# Reading an antibody interface: an Fv against a cysteine methyltransferase

The target was a cysteine methyltransferase from Sphingobacteriales, possibly a single domain of it: MPKESPNLAKDFYTIVYEIVEQIPFGRVTTYGAIANAIGSKKSSRLVGIAMNHSHEIAPNLPAHRVVNRSGILTGQHHFLGEKSMIKLLTDEGLTIENNHVQQFEHIFWDPLNEL

The starting binder was an antibody Fv with a heavy and a light chain: VH: DVQLQESGPSLVKPSQTLSLTCSVTGDSVTSEFWSWIRKFPGNRLEYMGYVYSDGGAYYNPSLKSRISITRDTSKNQYYLDLNSVTTEDTATYYCANAYLRYWGQGTLVTVSA VL: DIVLTQSPATLSVTPGNSVSLSCRASQSILFILHWYQQKSHESPRLLIKYADTLQSGIPSRFSGSGSGTDFTLSINSVETEDFGMYFCQQDFSELYTFGGGTKLEIK

Folding the sequences together gives this model.
């Protein structure tokens, strides 16, 4: 549900969350891929911060589907509640070993190319 | 209703370990990450760190060699251990939830010979 | 570390008047700034999240604004129950930090 925002930082968060909502079940993307799709490749750190706060701002967002460029679950510590980031991903049929999504190249979703 | 309550000694001698307990009711200690914050004389607040839902922890770098935050899921409690205290560690200590919405009432700990 | 500088340190006001409290960050924290009230012998009370989002149960005379490095908490028509300490807090970085506080006291 979009709402009027008086500043550009909130518009950026809205755009990030809209992209994340489109990540298909059983697929993952990266902070950098989202930043690139927004047209701001250098903003992957800001995407990471937006994802960390998504658990409070947009709690139904599939935040578990966003990983780092190596397929590592660097955002796992921000998942609150009964299901971990690992559990949410394995419930979707993904295999996680040593905090790393297996078969990453096969499940990677690039919003620039696939949205 | 989520409630948090600090417990532990109110007086600790220099060089000893300050150990505090936070008892959580109305929520499971595994369903959030849980914080310790302290307020010094003069009203300065310092975030000390938190324990994650999986038992890992984050610590303020200024405390990194002296601090441990742990949990006990069977008792629904989490703990602060601060080693090698000095009088500069005299403060009111608070436990709080992940987003600092729910706070304990605070417990004053004085470090004095 | 992101340093939050609150001003003024003390603000004296007659009840019924309006006030504004300032919080300045040492670097941009976007809108990731929160406000707390702490009265004597009480725990901090969350007032505003994310610069401008009034929390449930907080009177509408409280409001927040700002982004980047400059943030303001406003109290329209201060009431006697509003006297106490006010702190800003950021969690833009992993190390959460608080401002030094503003004491709101009766004139």
């Amino acid at each position: 549900m979009p709402k009027e925002s008086p500043n550009l930082a909130k518009d950026f968060y809205t755009i990030v969350y809209e992209i994340v909502e489109q990540i298909p079940f059983g697929r993952v993307t990266t902070y950098g891929a989202i930043a690139n799709a927004i047209g701001s490749k250098k903003s992957s750190r800001l995407v990471g911060i937006a994802m960390n706060h998504s658990h409070e701002i947009a709690p139904n967002l599939p935040a578990h589907r966003v990983v780092n460029r190596s397929g590592i679950l660097t955002g796992q510590h921000h998942f609150l509640g009964e299901k971990s980031m690992i559990k949410l991903l394995t419930d979707e049929g993904l295999t996680i070993e040593n905090n790393h999504v297996q078969q990453f190249e096969h499940i990677f979703w690039d919003p620039l190319n696939e949205l | 209703d989520v409630q948090l309550q600090e417990s532990g000694p109110s007086l600790v001698k220099p060089s000893q370990t300050l150990s505090l307990t936070c008892s959580v009711t109305g929520d499971s200690v595994t369903s959030e990450f849980w914080s310790w914050i302290r307020k010094f004389p003069g009203n300065r607040l310092e975030y000390m760190g938190y324990v994650y839902s999986d038992g890992g922890a984050y610590y303020n770098p200024s405390l990194k060699s002296r601090i441990s935050i742990t949990r006990d899921t069977s008792k629904n409690q989490y703990y602060l251990d601060l080693n090698s205290v000095t009088t500069e560690d005299t403060a009111t200590y608070y436990c709080a939830n992940a987003y600092l919405r729910y706070w304990g009432q605070g417990t004053l700990v004085t470090v004095s010979a | 570390d992101i340093v939050l500088t609150q001003s003024p340190a003390t603000l004296s006001v007659t009840p019924g008047n309006s006030v504004s409290l300032s919080c300045r960050a040492s670097q941009s924290i976007l809108f990731i700034l929160h406000w707390y009230q702490q009265k004597s012998h009480e725990s901090p009370r969350l007032l505003i999240k994310y610069a401008d989002t009034l929390q449930s149960g907080i009177p509408s005379r409280f409001s927040g604004s700002g982004s980047g490095t400059d943030f303001t908490l406003s109290i329209n028509s201060v009431e006697t129950e509003d006297f106490g300490m006010y702190f800003c807090q950021q969690d833009f970085s992993e190390l959460y930090t608080f401002g030094g506080g503003t004491k709101l006291e009766i004139k």

Residues are numbered sequentially along each chain, not by an antibody convention. All structures and binding outcomes here were computed, and none was measured.

The site included the target's helical residues Ala9, Lys10, Tyr13, Ile49, Asn52, His53, Glu56 and Ile57, along with the stretch from His77 to Gly81. The light chain covered most of the helical surface, while heavy Ser31, Phe33 and Tyr52 met the latter stretch. Heavy Arg101 and light Lys49 formed salt bridges with target Glu56, as light Asp52 did with target Lys10.

Each trial mutated the best design so far, called the parent, and was compared with it.

## Trial 1

With heavy Y52Q and light D91E, the modelled interface deteriorated sharply. Heavy Tyr52 in CDR-H2 had rested against target His77, and light Asp91 in CDR-L3 had made a backbone hydrogen bond to target His53. Glutamine gives up the aromatic face, and glutamate extends the acid's reach. The variant had no reliable pose, so neither effect could be examined.

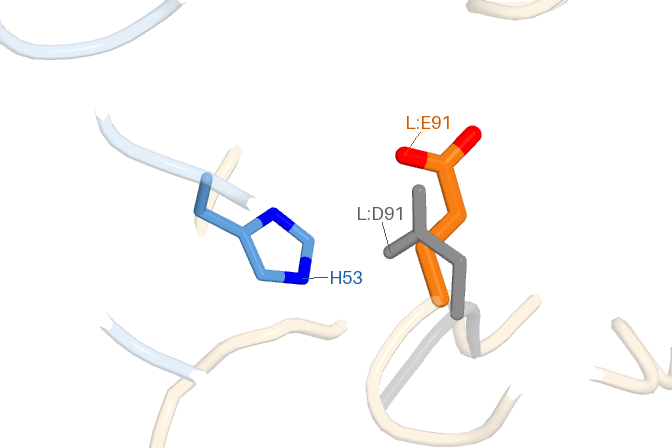
Light D91E near target His53, laid onto the parent's pose, with the old side chain gray, the new one orange and target residues blue. Only one of the repeated predictions is pictured each time, with dashes for its possible hydrogen bonds; the discussion ignores those that don't recur across predictions.

## Trial 2

Heavy Y52H and light Y50R made the modelled interaction much weaker. Light Tyr50 in CDR-L2 had hydrogen-bonded to target His53 and Glu56 while lying against both and Ile57. Arginine could in principle pair with Glu56, but may have been a poor substitute for that ring. Histidine also shrank the ring facing target His77. No dependable pose emerged.

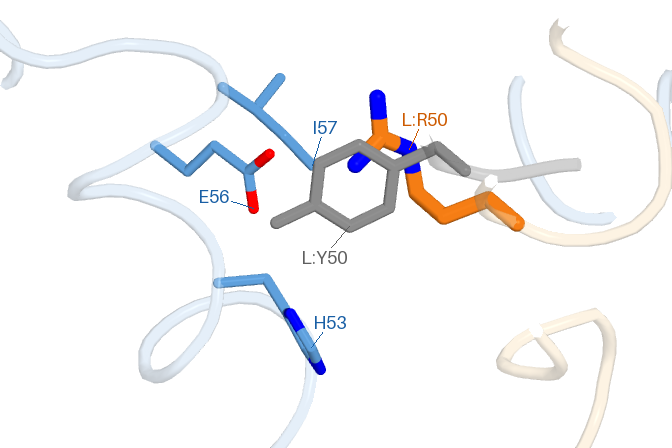
Light Y50R beside target His53, Glu56 and Ile57.

## Trial 3

Predicted affinity was far lower after heavy Y99F and light D91Y. Heavy Tyr99 in CDR-H3 had touched target Glu56 and Leu80, and phenylalanine removed its hydroxyl. Tyrosine at light 91 added bulk near target His53. Lost polarity or crowding could have been responsible, but the binder's placement was too uncertain to tell.

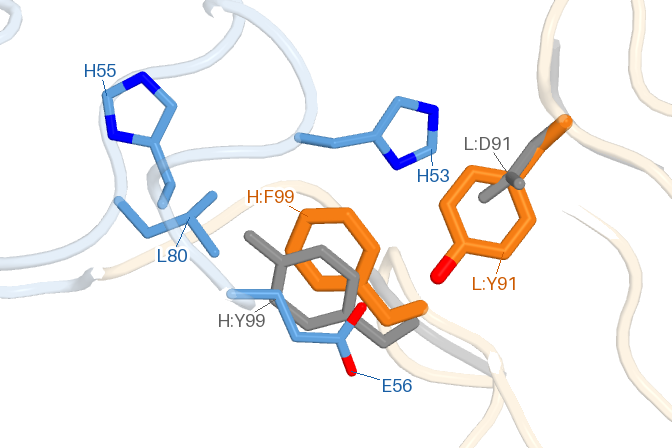
Heavy Y99F and light D91Y, laid onto the parent's pose, with target His53, Glu56 and Leu80.

## Trial 4

Heavy S31I came with light I32V, and the modelled interface deteriorated badly. Heavy Ser31 in CDR-H1 had shared a backbone hydrogen bond with target Gly81, a close approach that branched isoleucine might hinder. Light Ile32 had contacted target Tyr13 and His53, which the shorter valine might reach less well. The variant could not be placed with confidence.

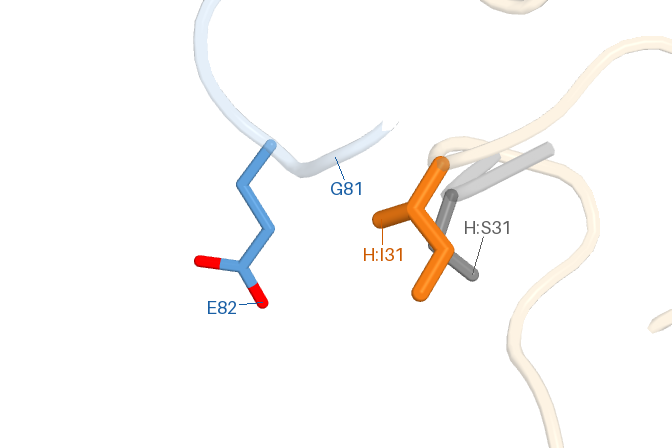
Heavy S31I near target Gly81 and Glu82.

## Trial 5

Light L30D and F31M, both in CDR-L1, gave a much weaker modelled interaction. Leu30 had touched target Ala9 and Tyr13, while Phe31 had spanned those residues plus Lys10 and Ile57. Each replacement kept only Tyr13. Flexible methionine plausibly covered this patch less well than a flat ring. New contacts from heavy Glu32 and light Asp91 did not compensate, and the starting design remained the parent.

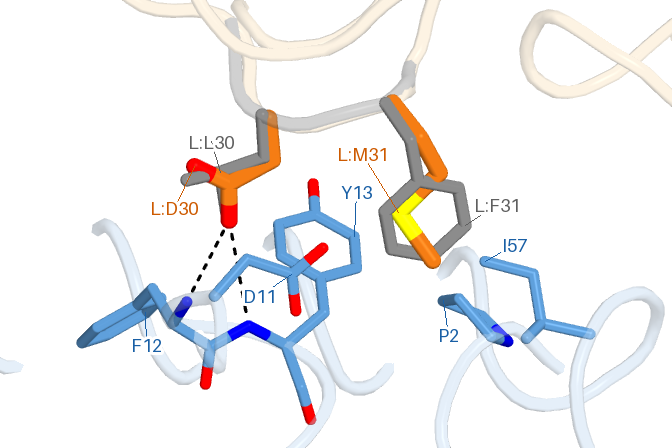
Light L30D and F31M with target Tyr13 and Ile57, the old binder laid onto the new pose.

## Trial 6

The modelled interface improved with heavy E32G and light E94N. Heavy Glu32 had only grazed target Leu80 and Gly81, and glycine similarly grazed Phe79 and Leu80. Light 94 had no lasting target contact in either form.

The gains lay elsewhere. Heavy Tyr50 now touched and hydrogen-bonded to target His77, and heavy Tyr52 bonded to the backbone of target Gln76, although heavy Ser31 lost its bond to Gly81. Removing a side chain or reducing negative charge may have let the heavy chain settle differently. Both mutations were carried forward.

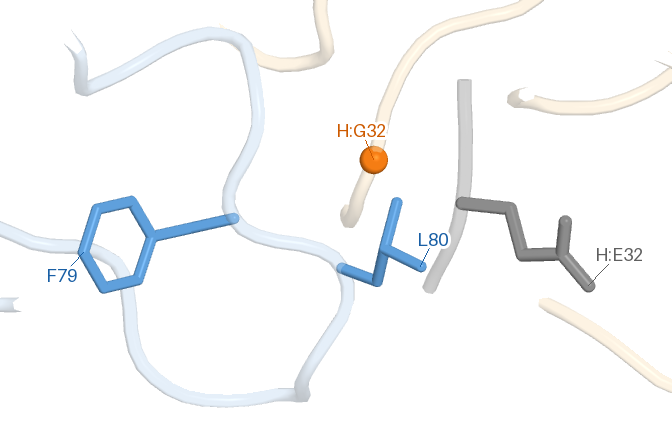
Heavy E32G beside target Phe79 and Leu80.

## Trial 7

Heavy Y52F and Y99K lowered predicted affinity. Phe52 still met target His77 but, lacking a hydroxyl, lost the bond to Gln76. In this parent, heavy Tyr99 had hydrogen-bonded to the backbone of target Asn52 and His78. Lysine kept contact with Glu56 and Leu80 but made neither bond, and heavy Tyr50 let go of His77. The lost hydrogen bonds offer a plausible explanation.

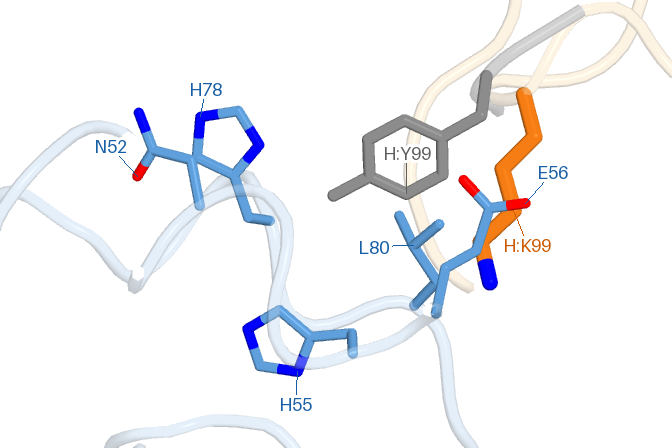
Heavy Y99K among target Asn52, Glu56, His78 and Leu80.

## Trial 8

Heavy Y99R and light I29V made the modelled interaction stronger. Arg99 gave up tyrosine's contact with target Leu80, but kept the bond to the Asn52 backbone, lay against Glu56 and hydrogen-bonded to His78. Its guanidinium can donate bonds in several directions, which may explain why it bridged residues that lysine had not.

Heavy Phe33 also gained contact with target His78, and heavy Asp54 took over from heavy Tyr50 in bonding to His77. Light 29 had no steady target contact before or after, though an indirect contribution was possible. This variant became the parent.

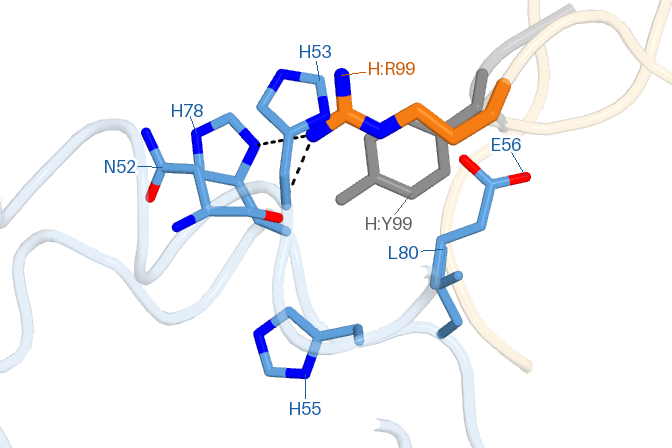
Heavy Y99R among target Asn52, Glu56, His78 and Leu80.

## Trial 9

After heavy Y52R and light Y50R, predicted affinity was far lower. The heavy tyrosine had engaged target Gln76 and His77, and the light one His53, Glu56 and Ile57. As in trial 2, no trustworthy pose was found. With light Lys49 and heavy Arg101 already paired to Glu56, another cation may have offered little in exchange for a ring.

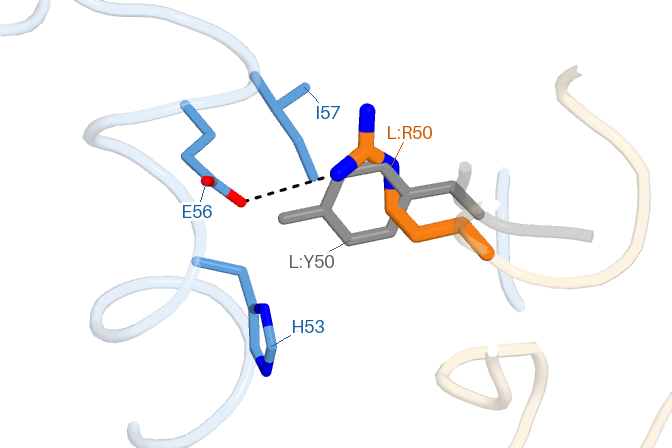
Light Y50R with target His53, Glu56 and Ile57.

## Trial 10

The modelled interface deteriorated with heavy R99V and light F92I. Valine touched target Glu56 and Leu80 but could not reproduce arginine's bonds to Asn52 and His78. In CDR-L3, Phe92 had covered target Leu46 and Ile49, whereas isoleucine reached only Ile49. Contacts from heavy Phe33, light Ile32 and light Asp91 were also lost. Both replacements were probably too short.

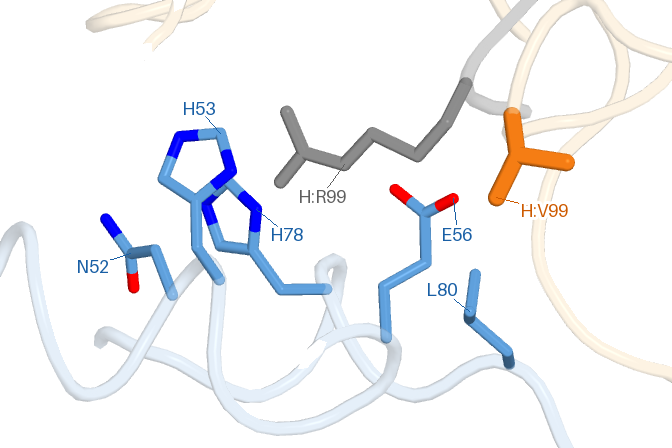
Heavy R99V with target Asn52, Glu56, His78 and Leu80.

## Trial 11

Heavy R99S together with light L30Y weakened the modelled interaction. Serine merely brushed target Glu56 and made neither of arginine's bonds, suggesting that polarity without reach was insufficient. Light Tyr30 exchanged leucine's contact with target Tyr13 for Ala9 and Leu46. Heavy Phe33 lost target His78, and the bond to His77 passed from heavy Asp54 back to heavy Tyr50.

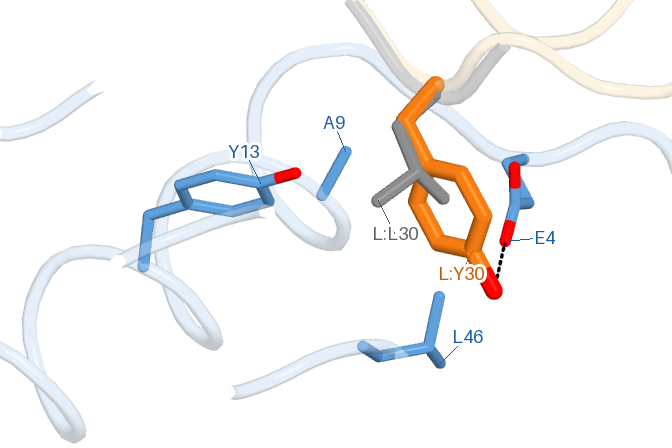
Light L30Y near target Ala9, Tyr13 and Leu46.

## Trial 12

Light D91L and F92I left predicted affinity lower. Leu91 preserved the hydrogen bond to target His53, as a backbone bond can survive a side-chain change, but lost aspartate's close fit against that residue. Ile92 again missed target Leu46. Light Tyr50 also lost its bond to target Glu56, so the cost may have spread beyond the mutated loop.

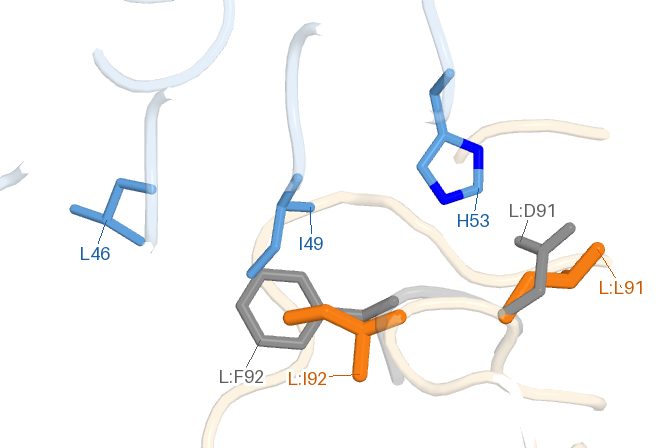
Light D91L and F92I with target Leu46, Ile49 and His53.

## Trial 13

Heavy F33M and A98F caused the modelled interface to deteriorate greatly. Phe33 had lain against target His78 and Leu80, but methionine met His77 instead. Ala98 had skimmed Leu80, and the much larger phenylalanine contacted His78. Heavy Tyr52 and Asp54 lost their bonds to target Gln76 and His77. Moving the ring between loops apparently disturbed the surrounding fit.

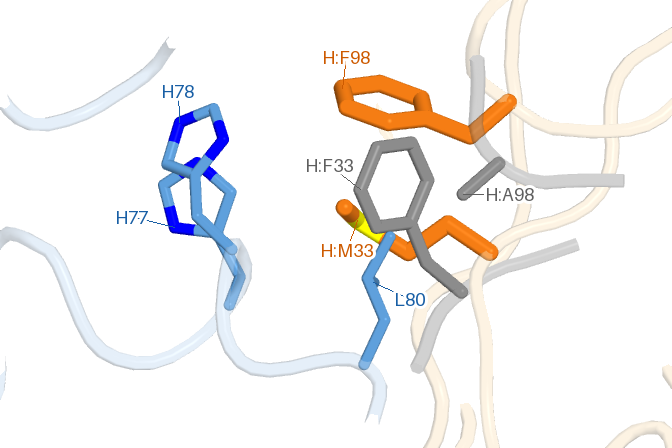
Heavy F33M and A98F with target His77, His78 and Leu80.

## Trial 14

The modelled interaction became far weaker with heavy R99E and light D52F. Glu99 lost the bonds to target Asn52 and His78 and placed a negative charge against target Glu56, where repulsion would be expected. Light Phe52 gave up aspartate's salt bridge with target Lys10 and only brushed Asn7. Both mutations worsened the charge match, so their shares could not be separated.

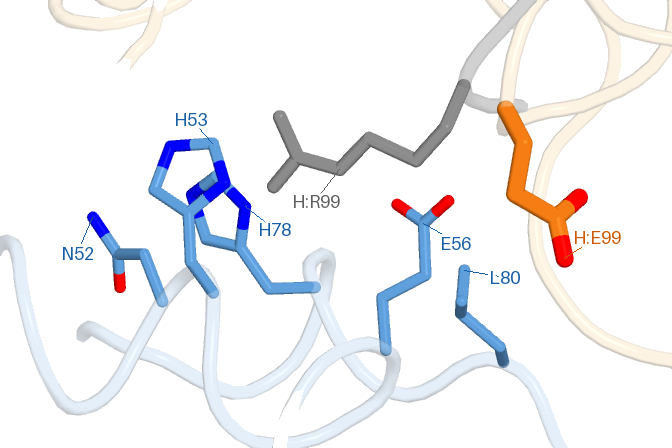
Heavy R99E with target Asn52, Glu56 and His78.

## Trial 15

For heavy G32W and Y52S, predicted affinity was much lower. Where glycine had hardly met the target, tryptophan contacted His55, His78 and Leu80 and bonded to the His78 backbone. Meanwhile, Ser52 lost tyrosine's bond to target Gln76 and scarcely reached His77. Heavy Phe33 lost Leu80, and heavy Asp54 its bond to His77. The new contacts may have come at the expense of established ones.

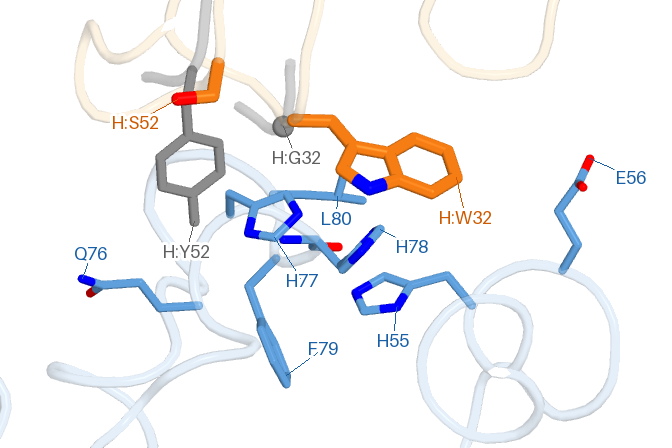
Heavy G32W and Y52S with target His55, Gln76, His77, His78 and Leu80.

## Trial 16

With heavy Y50Q and light L30D, the modelled interface improved. Heavy Tyr50 had by now only a marginal contact with target His77, and glutamine had no steady one. Light Leu30 had touched target Tyr13, while aspartate added Ala9 and a hydrogen bond to Tyr13, whose hydroxyl suits a carboxylate. Heavy Tyr52 lost its bond to target Gln76.

L30D had also appeared in trial 5, without that Tyr13 bond. The contrast casts suspicion on F31M there, although the parents differed. Both new mutations were kept.

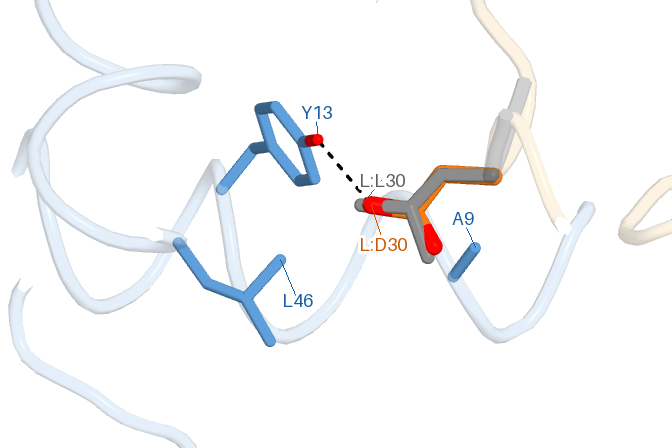
Light L30D with target Ala9, Tyr13 and Leu46.

## Trial 17

Light D30G and Y50D made the modelled interaction much weaker. Glycine removed the side chain bonded to target Tyr13. Aspartate replaced the ring that had met target His53, Glu56 and Ile57, and probably brought like charges together at Glu56. Without a credible pose, these explanations remained tentative.

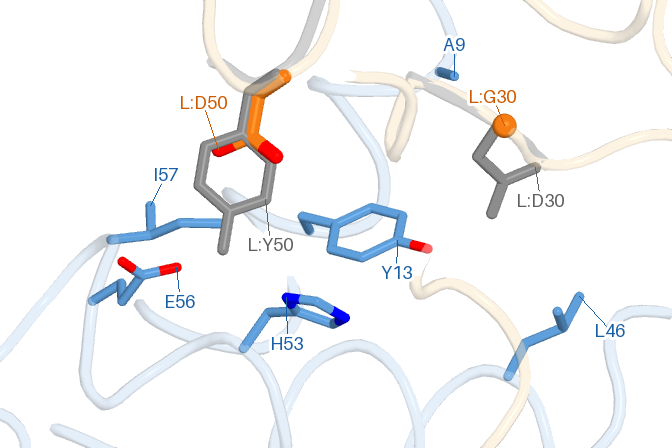
Light D30G and Y50D, laid onto the parent's pose, with target Tyr13, His53, Glu56 and Ile57.

## The best design

The best design came from trial 16 and carried heavy E32G, Y50Q and Y99R with light I29V, L30D and E94N. Its interface was modelled with confidence, and its predicted affinity was far higher than at the start.

Its sequence was: VH: DVQLQESGPSLVKPSQTLSLTCSVTGDSVTSGFWSWIRKFPGNRLEYMGQVYSDGGAYYNPSLKSRISITRDTSKNQYYLDLNSVTTEDTATYYCANARLRYWGQGTLVTVSA VL: DIVLTQSPATLSVTPGNSVSLSCRASQSVDFILHWYQQKSHESPRLLIKYADTLQSGIPSRFSGSGSGTDFTLSINSVETEDFGMYFCQQDFSNLYTFGGGTKLEIK

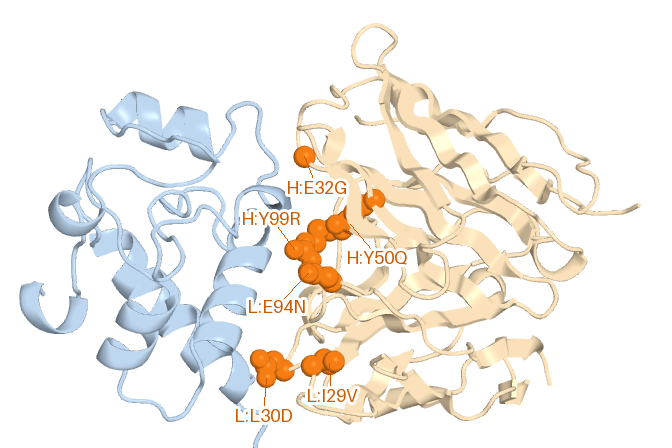
The final complex, with the target pale blue, the binder pale orange and side chains that differ from the start as orange spheres.

## What this target wants

Mutations always came in pairs, so preferences at single positions are inferences. Around target Glu56, the predictions favored positive charge and hydrogen bonding: salt bridges from heavy Arg101 and light Lys49, and arginine at heavy 99 reaching target Asn52 and His78. They favored acids at light 52 and 30, facing target Lys10 and Tyr13.

Aromatic rings carried much of the remaining modelled interface. Light Phe31 covered the patch around target Tyr13, light Tyr50 met His53, Glu56 and Ile57, and light Phe92 covered Leu46 and Ile49. Heavy Phe33 and Tyr52 met target His78, Leu80 and His77, with heavy Asp54 adding a hydrogen bond. Light Ile32 and Asp91 were best left beside target His53.

The predictions disfavored variants that replaced those rings, shortened heavy 99, put acids near target Glu56, or added bulk at heavy 32 or 98.